A surface that mixes exposed hydrophobic side chains with charged ones poses an awkward problem for a binder. Covering the greasy parts pays off, but every charge that loses its water along the way needs a new partner. The target here, a TonB C-terminal domain-containing protein from Capnocytophaga, offered such a surface to an antibody Fv.

The target sequence: MIAFRNLFLIGTILGTLSLYAQEEDGIPSTRIDKLPYYLKTDTLTGEKKEIPIKNFLDRWVTKNLQYPKRAVEEMIQGKVIVIFKIDEKGIFSIEEIREGDPLLQEEACRVFDGFPQLFPALQGDKPVSITIAYPIAFRLAN

The starting Fv: VH: QVQLQESGPGLVKPSQTLSLTCSFSGFSLNSLSYGVGWIRQPSGKGLEWLAHIAYRDKTEYNPSLKSRLTISKDTSKNQVSLKITSVTAADTAVYFCARMRAVTGVIDSWGQGTLVTVSS VL: DIQMTQSTSSLSASVGDRVTITCRASQSIKGYLNWYQQKPGKAVKLLIYWTYYLESGVPSRFSGSGSGTDYTLTISSLQQEDFATYFCQQGSSKALTFGQGTKLEIK

Folding the sequences together gives this model.
Amino acid sequence: MIAFRNLFLIGTILGTLSLYAQEEDGIPSTRIDKLPYYLKTDTLTGEKKEIPIKNFLDRWVTKNLQYPKRAVEEMIQGKVIVIFKIDEKGIFSIEEIREGDPLLQEEACRVFDGFPQLFPALQGDKPVSITIAYPIAFRLAN
Amino acid sequence: QVQLQESGPGLVKPSQTLSLTCSFSGFSLNSLSYGVGWIRQPSGKGLEWLAHIAYRDKTEYNPSLKSRLTISKDTSKNQVSLKITSVTAADTAVYFCARMRAVTGVIDSWGQGTLVTVSS
Amino acid sequence: DIQMTQSTSSLSASVGDRVTITCRASQSIKGYLNWYQQKPGKAVKLLIYWTYYLESGVPSRFSGSGSGTDYTLTISSLQQEDFATYFCQQGSSKALTFGQGTKLEIK
Repeated sequence: MIAFRNLFLIGTILGTLSLYAQEEDGIPSTRIDKLPYYLKTDTLTGEKKEIPIKNFLDRWVTKNLQYPKRAVEEMIQGKVIVIFKIDEKGIFSIEEIREGDPLLQEEACRVFDGFPQLFPALQGDKPVSITIAYPIAFRLAN
Repeated sequence: QVQLQESGPGLVKPSQTLSLTCSFSGFSLNSLSYGVGWIRQPSGKGLEWLAHIAYRDKTEYNPSLKSRLTISKDTSKNQVSLKITSVTAADTAVYFCARMRAVTGVIDSWGQGTLVTVSS
Repeated sequence: DIQMTQSTSSLSASVGDRVTITCRASQSIKGYLNWYQQKPGKAVKLLIYWTYYLESGVPSRFSGSGSGTDYTLTISSLQQEDFATYFCQQGSSKALTFGQGTKLEIK
């Protein structure tokens, strides 16, 4: 079992995070003064650190992404684009998943299971909803 | 093991509200991957998807029936409920609950179905 | 709504025959096409998902193909237990729709 797994590497995130912003009544706004972030507390010092949404997403996906077994067997690779929203309360939801084989799309959904509530984006001092396009690449080594 | 079981009234009079409950096990609606939905089949007829509910109460309804349908989940148990208002004889069918993959619309596990007859 | 059409409502064949069941969508469904088997007195069973992929426990004599609007289910060598009604279903839109079904009867 383990010897066969040494032939594969799990794909990781590619490229630039694309961000969208919309106001509540559906009129788009591109002016965001602060992006969503995760507030991390250092267990040794008690210090709090803001982790920007892109860094948090990259760490989360790197830690939790699993190459689907059937996709490995069928040699299926590609890029999946997850379109998700962080609302004005910081709550994550998936709006749409684009591109890629459905096997990869299902993992791109599953990987966000347990994704925490974040601090929301701000327009001035007002919490606002933001839509984010996040690409995930699935590549097999060798 | 994924299991789903339907519970319903058997017989409902015209103009009343039909209430159905699906009890499931072997998975959670706290996962983004899954939803639970309802499909019906009149005798000798095809399958008609009615509604489903997924993570964080995300719901979808058959547009032709939406005004008569309400789907909800019971936060205390692994249960999903469907209500159909103002029933007629056309609502007589076997009702299935089923697990679906929320992103791709694959229905990967079905209950055995429960017959509901709408009759005076 | 995306309308799904199975033009053949009933099909007769003998054990050992190669059987093909067709399904057509009113617009492209981009391969989000699933096949189900229904036998009297049994739960509906997923056979094939996303056009090609065999669900676990489904015999390899079942296969799927197609693209765009036109899809097929093939049984390469019909067995006695394959008497059933077969439904296609699209998952491309949020409103899921089924074909009318094809009843497979053995001669």

Nothing was measured: the structures were computed, and every effect on binding was judged from a structure prediction model's assessment of the interface. Numbering runs sequentially along each chain. Binder residues carry VH or VL, and unprefixed residues belong to the target.

The first trial, VL Y53->D, replaced a CDR-L2 tyrosine that lay against target residues R70 and L103 and hydrogen-bonded to D101. It was predicted to weaken binding greatly, and no reliable pose emerged. Aspartate probably gave up the packing while setting one negative charge against another.

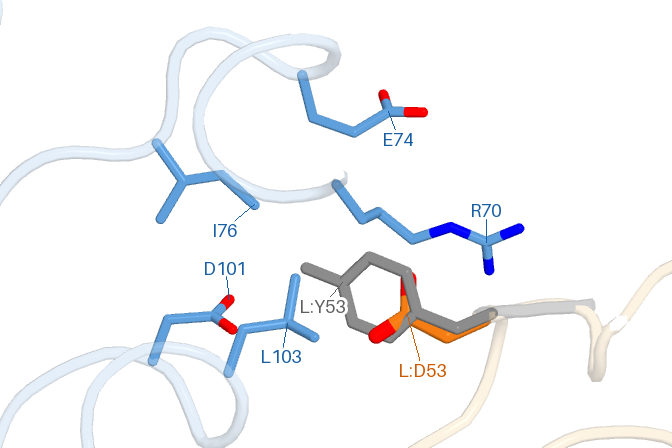
VL Y53->D overlaid on the earlier pose near R70, E74 and D101, with the old side chain gray, the new one orange and target residues blue. Throughout, dashed lines are the polar contacts of just the one model drawn; the discussion ignores those that don't recur across predictions.

In CDR-H3, VH T104->I changed a threonine that hydrogen-bonded to E106. Predicted binding diminished sharply, leaving the Fv's placement uncertain. Isoleucine branches like threonine but lacks its hydroxyl, so the glutamate likely lost a partner.

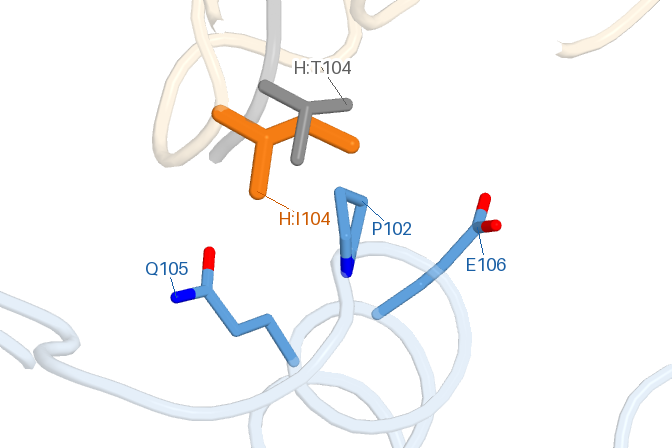
VH T104->I beside target P102, Q105 and E106.

Next came VH S31->T/VH R101->Y/VL L54->Y. The serine hydrogen-bonded to D113, the arginine formed a salt bridge with E106, and the leucine's backbone bonded to R70. Together the edits were predicted to weaken binding severely. With no trustworthy complex to inspect, the loss could not be pinned on any one of them.

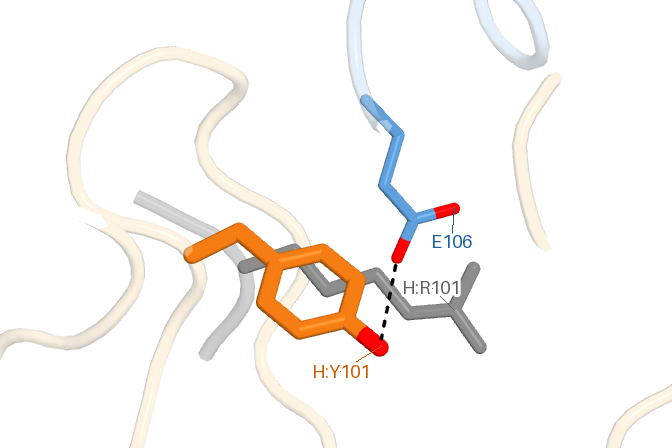
VH R101->Y with target E106.

VH V103->Y enlarged a CDR-H3 residue nestled against I97 and C109. Modelled binding weakened steeply, and the pose was unreliable. A space that suited valine may have been too tight for an aromatic ring.

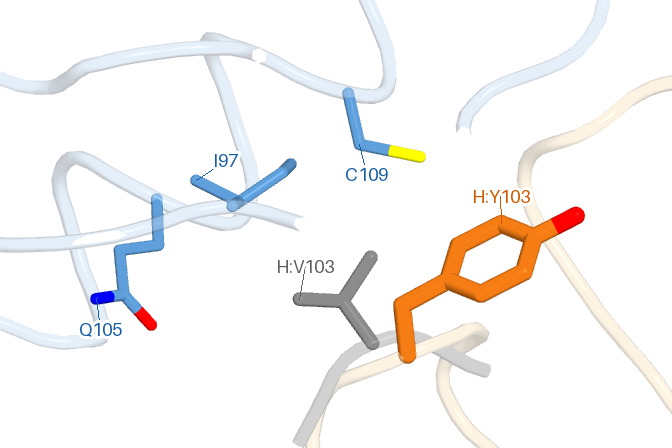
VH V103->Y overlaid on the earlier pose, with target I97, Q105 and C109.

The fifth trial, still on the starting design, was VH L32->F/VH A102->F/VL Y32->T. The CDR-H1 leucine touched F112 and bonded to D113 through its backbone, the alanine had no steady contact, and the tyrosine rested on P102 and hydrogen-bonded to Q105. The combination was predicted to strengthen binding and became the best design so far.

VH F32 kept the old contacts and also reached F92, S93, I94 and C109, while neither VH F102 nor VL T32 steadily touched the target. In CDR-H2, VH R56 gained a hydrogen bond to the F92 backbone, and VH K58 a salt bridge with E95. Fuller coverage of the hydrophobic patch by VH F32 is a plausible explanation, though no edit was tested alone.

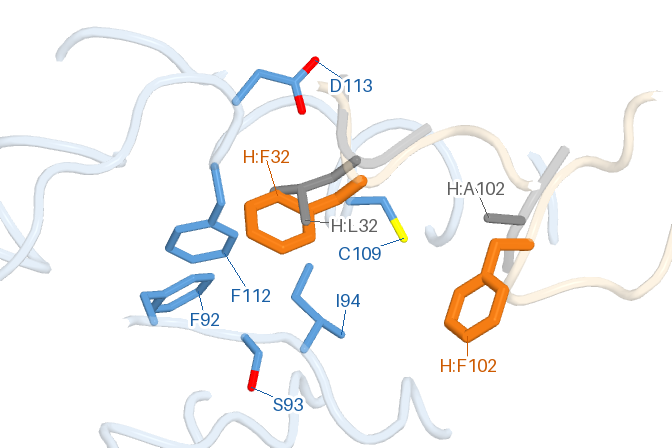
VH L32->F/VH A102->F with target F92, I94, C109 and F112.

VH G105->R added a side chain at a CDR-H3 position with no steady target contact. It was predicted to boost binding and was carried forward. The arginine made no lasting contact either, but VH V103 and VH T104 gained packing against E106, and the threonine's hydrogen bond to it reappeared. Replacing a flexible glycine may have settled the loop.

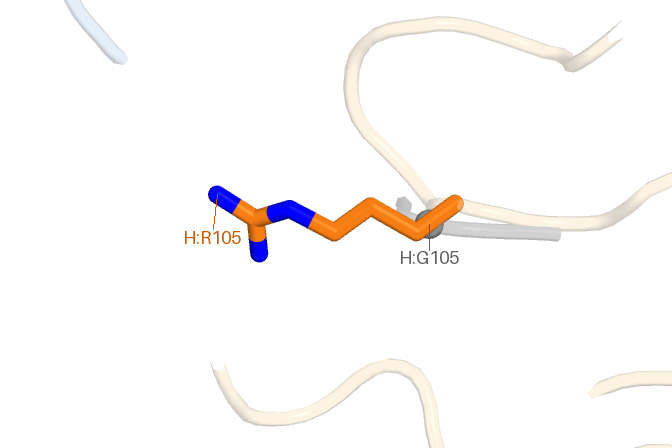
VH G105->R, with no target residue near enough to draw.

On that background, VH S33->Y replaced a serine that only grazed C109, R110 and D113. The edit was predicted to diminish binding. The tyrosine packed against E106 and hydrogen-bonded to it, but VH F32 lost its hold on F112 and D113, and VH V103 came away from E106. The ring apparently won its contacts at its neighbours' expense.

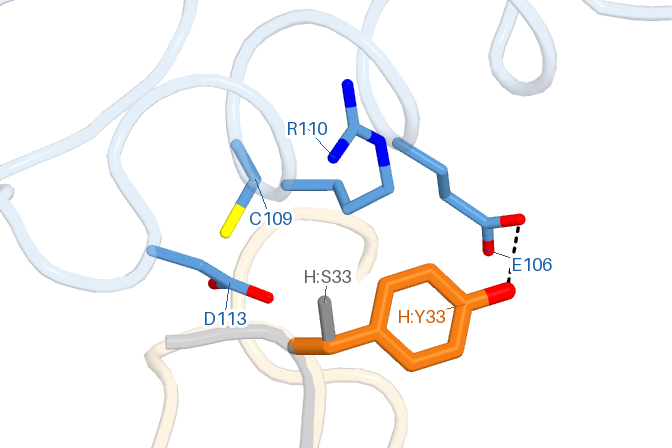
VH S33->Y among target E106, C109, R110 and D113.

VL Y53->F removed just the hydroxyl from a tyrosine that now packed against R70, I76, D101, P102 and L103 and still hydrogen-bonded to D101. Binding was predicted to weaken drastically, with no dependable pose. Because the ring remained, the result suggested that donating a hydrogen bond to D101 mattered.

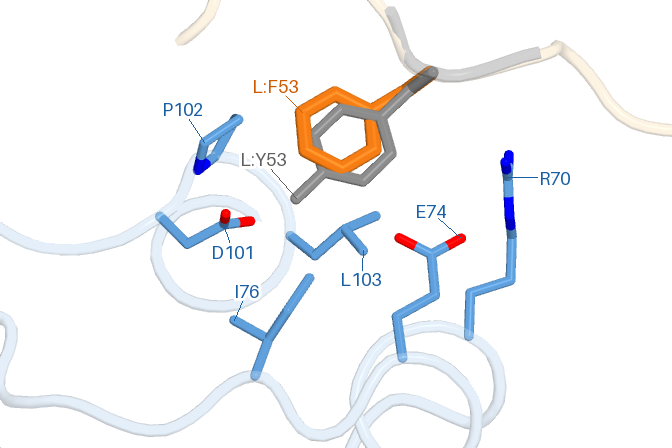
VL Y53->F with target R70, I76, D101 and L103.

The ninth trial, VH R101->Y/VL Y53->F/VL L54->D, removed that same D101 bond while changing an arginine that now only brushed E106 and the leucine whose backbone held R70. Predicted binding was far weaker, and the complex could not be placed with confidence. Losing the hydroxyl had been costly enough alone, so the other edits' shares were unclear.

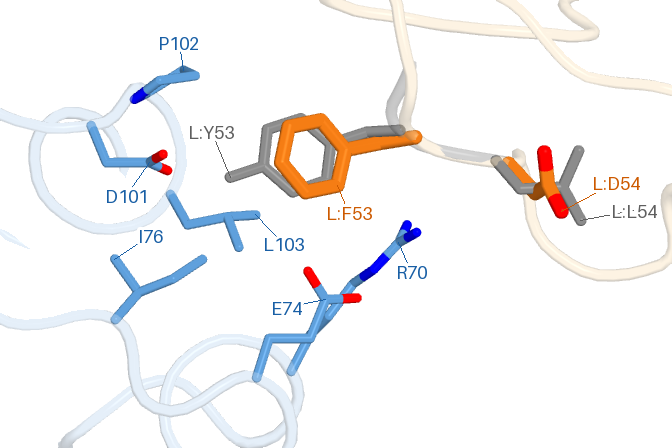
VL Y53->F/VL L54->D overlaid on the earlier pose, with target R70, E74 and D101.

VH F32->S/VH S33->L/VH R105->G altered the phenylalanine lying on F92, S93, I94 and F112, its lightly engaged neighbour, and the arginine without steady contacts. This set was predicted to diminish binding greatly and gave no credible pose. Lost hydrophobic coverage, crowding and a looser CDR-H3 could each have contributed.

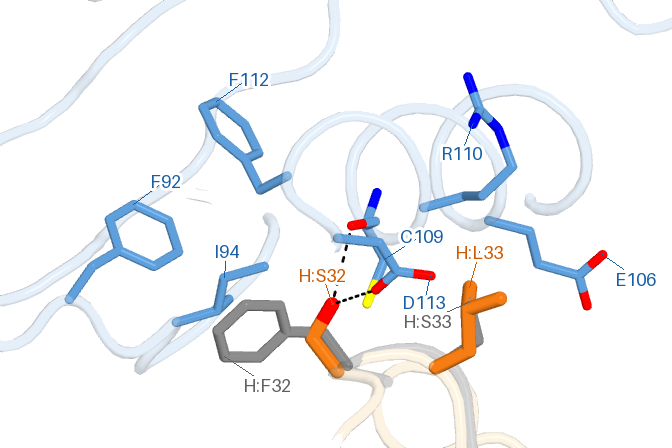
VH F32->S/VH S33->L with target F92, I94, F112 and D113.

VL Y52->T shortened a CDR-L2 residue in glancing contact with R70. Predicted binding was essentially unchanged, and the edit was not kept. Threonine made no steady contact, while VH F32 slipped off S93 and VH V103 off E106. The tyrosine seemed to contribute little in this design.

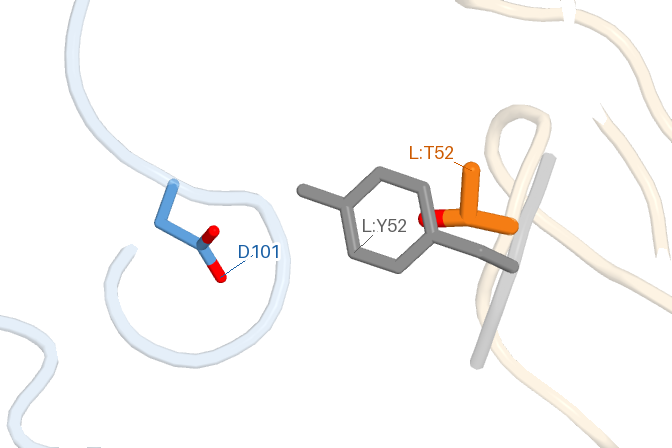
VL Y52->T near target D101.

In VH R101->Y/VL Y49->F/VL L54->G, the outgoing arginine skimmed E106, the framework tyrosine leaned on L103, and the leucine's backbone bonded to R70. The prediction was much weaker binding, without a reliable pose. Glycine may have loosened CDR-L2, but this trial could not separate the three effects.

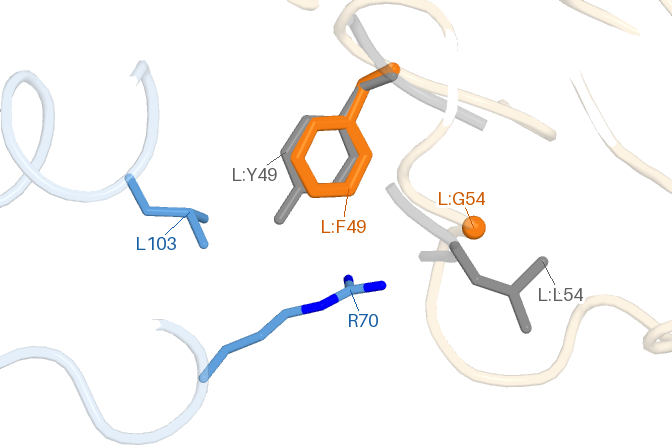
VL Y49->F/VL L54->G with target R70 and L103.

VL Y53->E put an acid in place of the tyrosine that spanned R70 and L103 and bonded to D101. It was predicted to weaken binding by a wide margin. The glutamate did form a salt bridge with R70, but VH V103 lost I97 and VH T104 lost its hydrogen bond to E106. One favorable charge pair probably could not offset placing a carboxylate near E74 and D101.

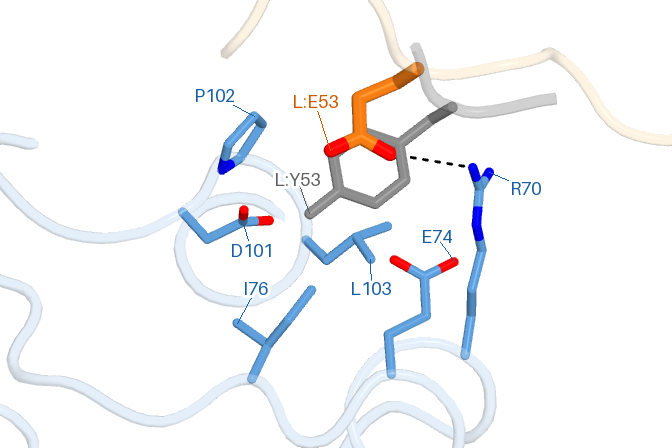
VL Y53->E with target R70, E74 and D101.

The next trial, VL Y49->V, shrank the framework residue resting on L103. Binding was predicted to diminish. Valine made no steady contact, and CDR-H3 shifted its grip: VH F102 picked up I94 and C109, while VH V103 lost I97 and VH T104 lost both P102 and its bond to E106. The tyrosine may have helped position that loop.

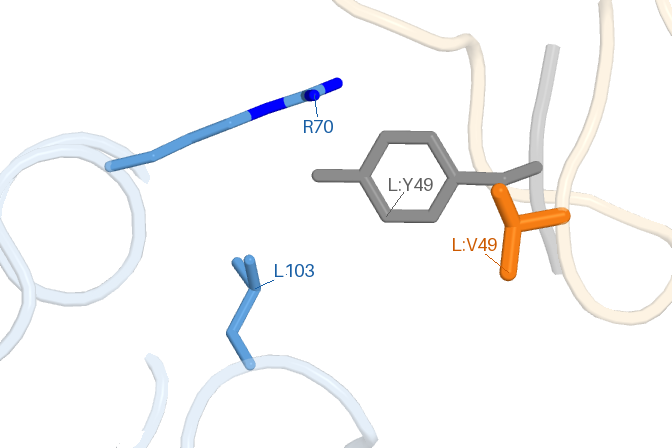
VL Y49->V beside target R70 and L103.

VH R101->Y was then tried alone, at a position making only slight contact with E106. Predicted binding weakened sharply. Tyrosine packed against E106, but VH F32, VH R56 and VH V103 lost their packing on S93, I91 and E106, respectively. The arginine's charge or its support of the loop likely mattered more than its direct contact suggested, and this edit may have burdened the earlier combinations too.

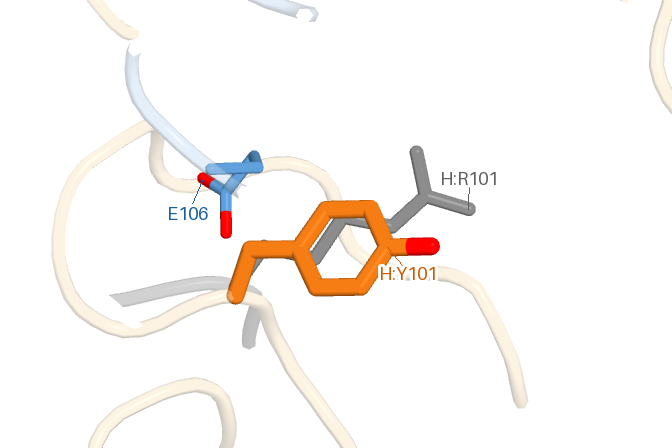
VH R101->Y next to target E106.

VH R56->W replaced the CDR-H2 arginine that lay on I91 and bonded to the F92 backbone. The edit left predicted binding about the same and was not carried forward. Tryptophan settled against S93 instead, apparently a roughly even trade.

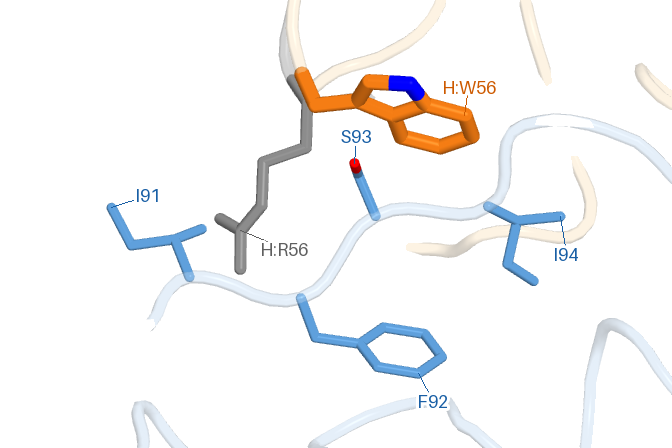
VH R56->W along target I91, F92, S93 and I94.

VL Y53->R swapped the tyrosine that bonded to D101 and packed around R70, I76, P102 and L103 for a positively charged residue. It was predicted to strengthen binding and was kept. Arginine retained packing on R70 and L103 and formed salt bridges with both E74 and D101, while VL Y52 gained a hydrogen bond to E74. A long side chain that donates hydrogen bonds seems to suit this acidic spot, which would also explain why tyrosine outperformed phenylalanine, aspartate and glutamate.

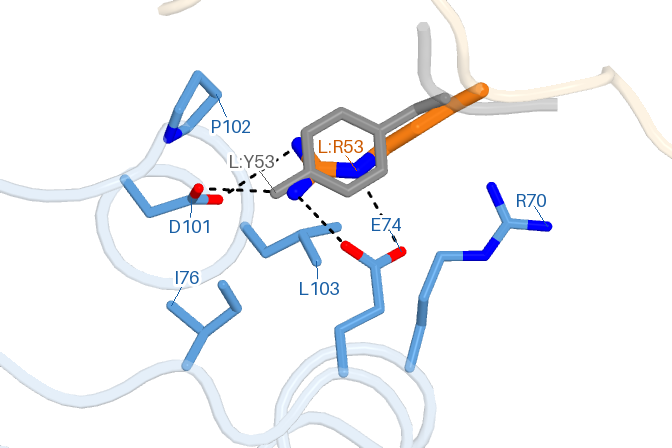
VL Y53->R with target R70, E74, D101 and L103.

The best design overall carried VH L32->F/VH A102->F/VH G105->R/VL Y32->T/VL Y53->R. It was predicted to bind far more strongly than the starting Fv, with a confidently modelled interface.

Its sequence: VH: QVQLQESGPGLVKPSQTLSLTCSFSGFSLNSFSYGVGWIRQPSGKGLEWLAHIAYRDKTEYNPSLKSRLTISKDTSKNQVSLKITSVTAADTAVYFCARMRFVTRVIDSWGQGTLVTVSS VL: DIQMTQSTSSLSASVGDRVTITCRASQSIKGTLNWYQQKPGKAVKLLIYWTYRLESGVPSRFSGSGSGTDYTLTISSLQQEDFATYFCQQGSSKALTFGQGTKLEIK

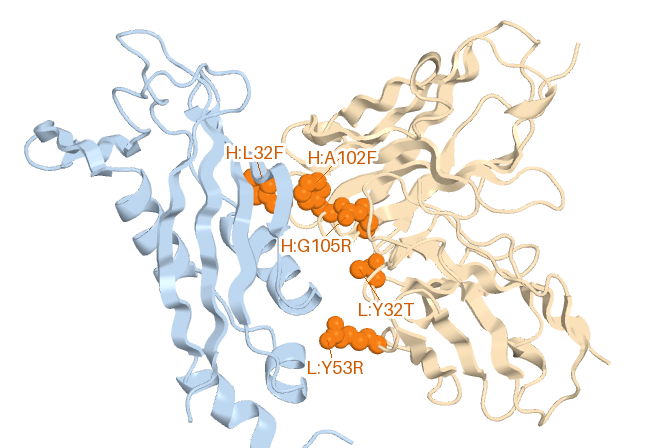
The final complex, with the target pale blue, the binder pale orange and the changed side chains as orange spheres.

The predictions favored a binder that served three parts of this target. On the hydrophobic patch around F92, I94, C109 and F112, they favored designs with phenylalanine at VH 32, flanked by polar links from VH S31 to D113 and VH K58 to E95. Around E106, they preferred a compact hydrophobe at VH 103, a hydroxyl at VH 104, and arginines at VH 101 and VH 105, the latter probably acting indirectly. At E74 and D101, they called for a hydrogen bond donor at VL 53, best of all arginine, with VL W50 covering P102 and L103 and VL Y49 and the VL L54 backbone holding R70.

They disfavored acids or a bare phenyl ring at VL 53, tyrosine at VH 33, VH 101 or VH 103, and shrinking VL 49 to valine. A new contact did not improve predicted binding when it came at the cost of the neighbouring loops' hold on the target.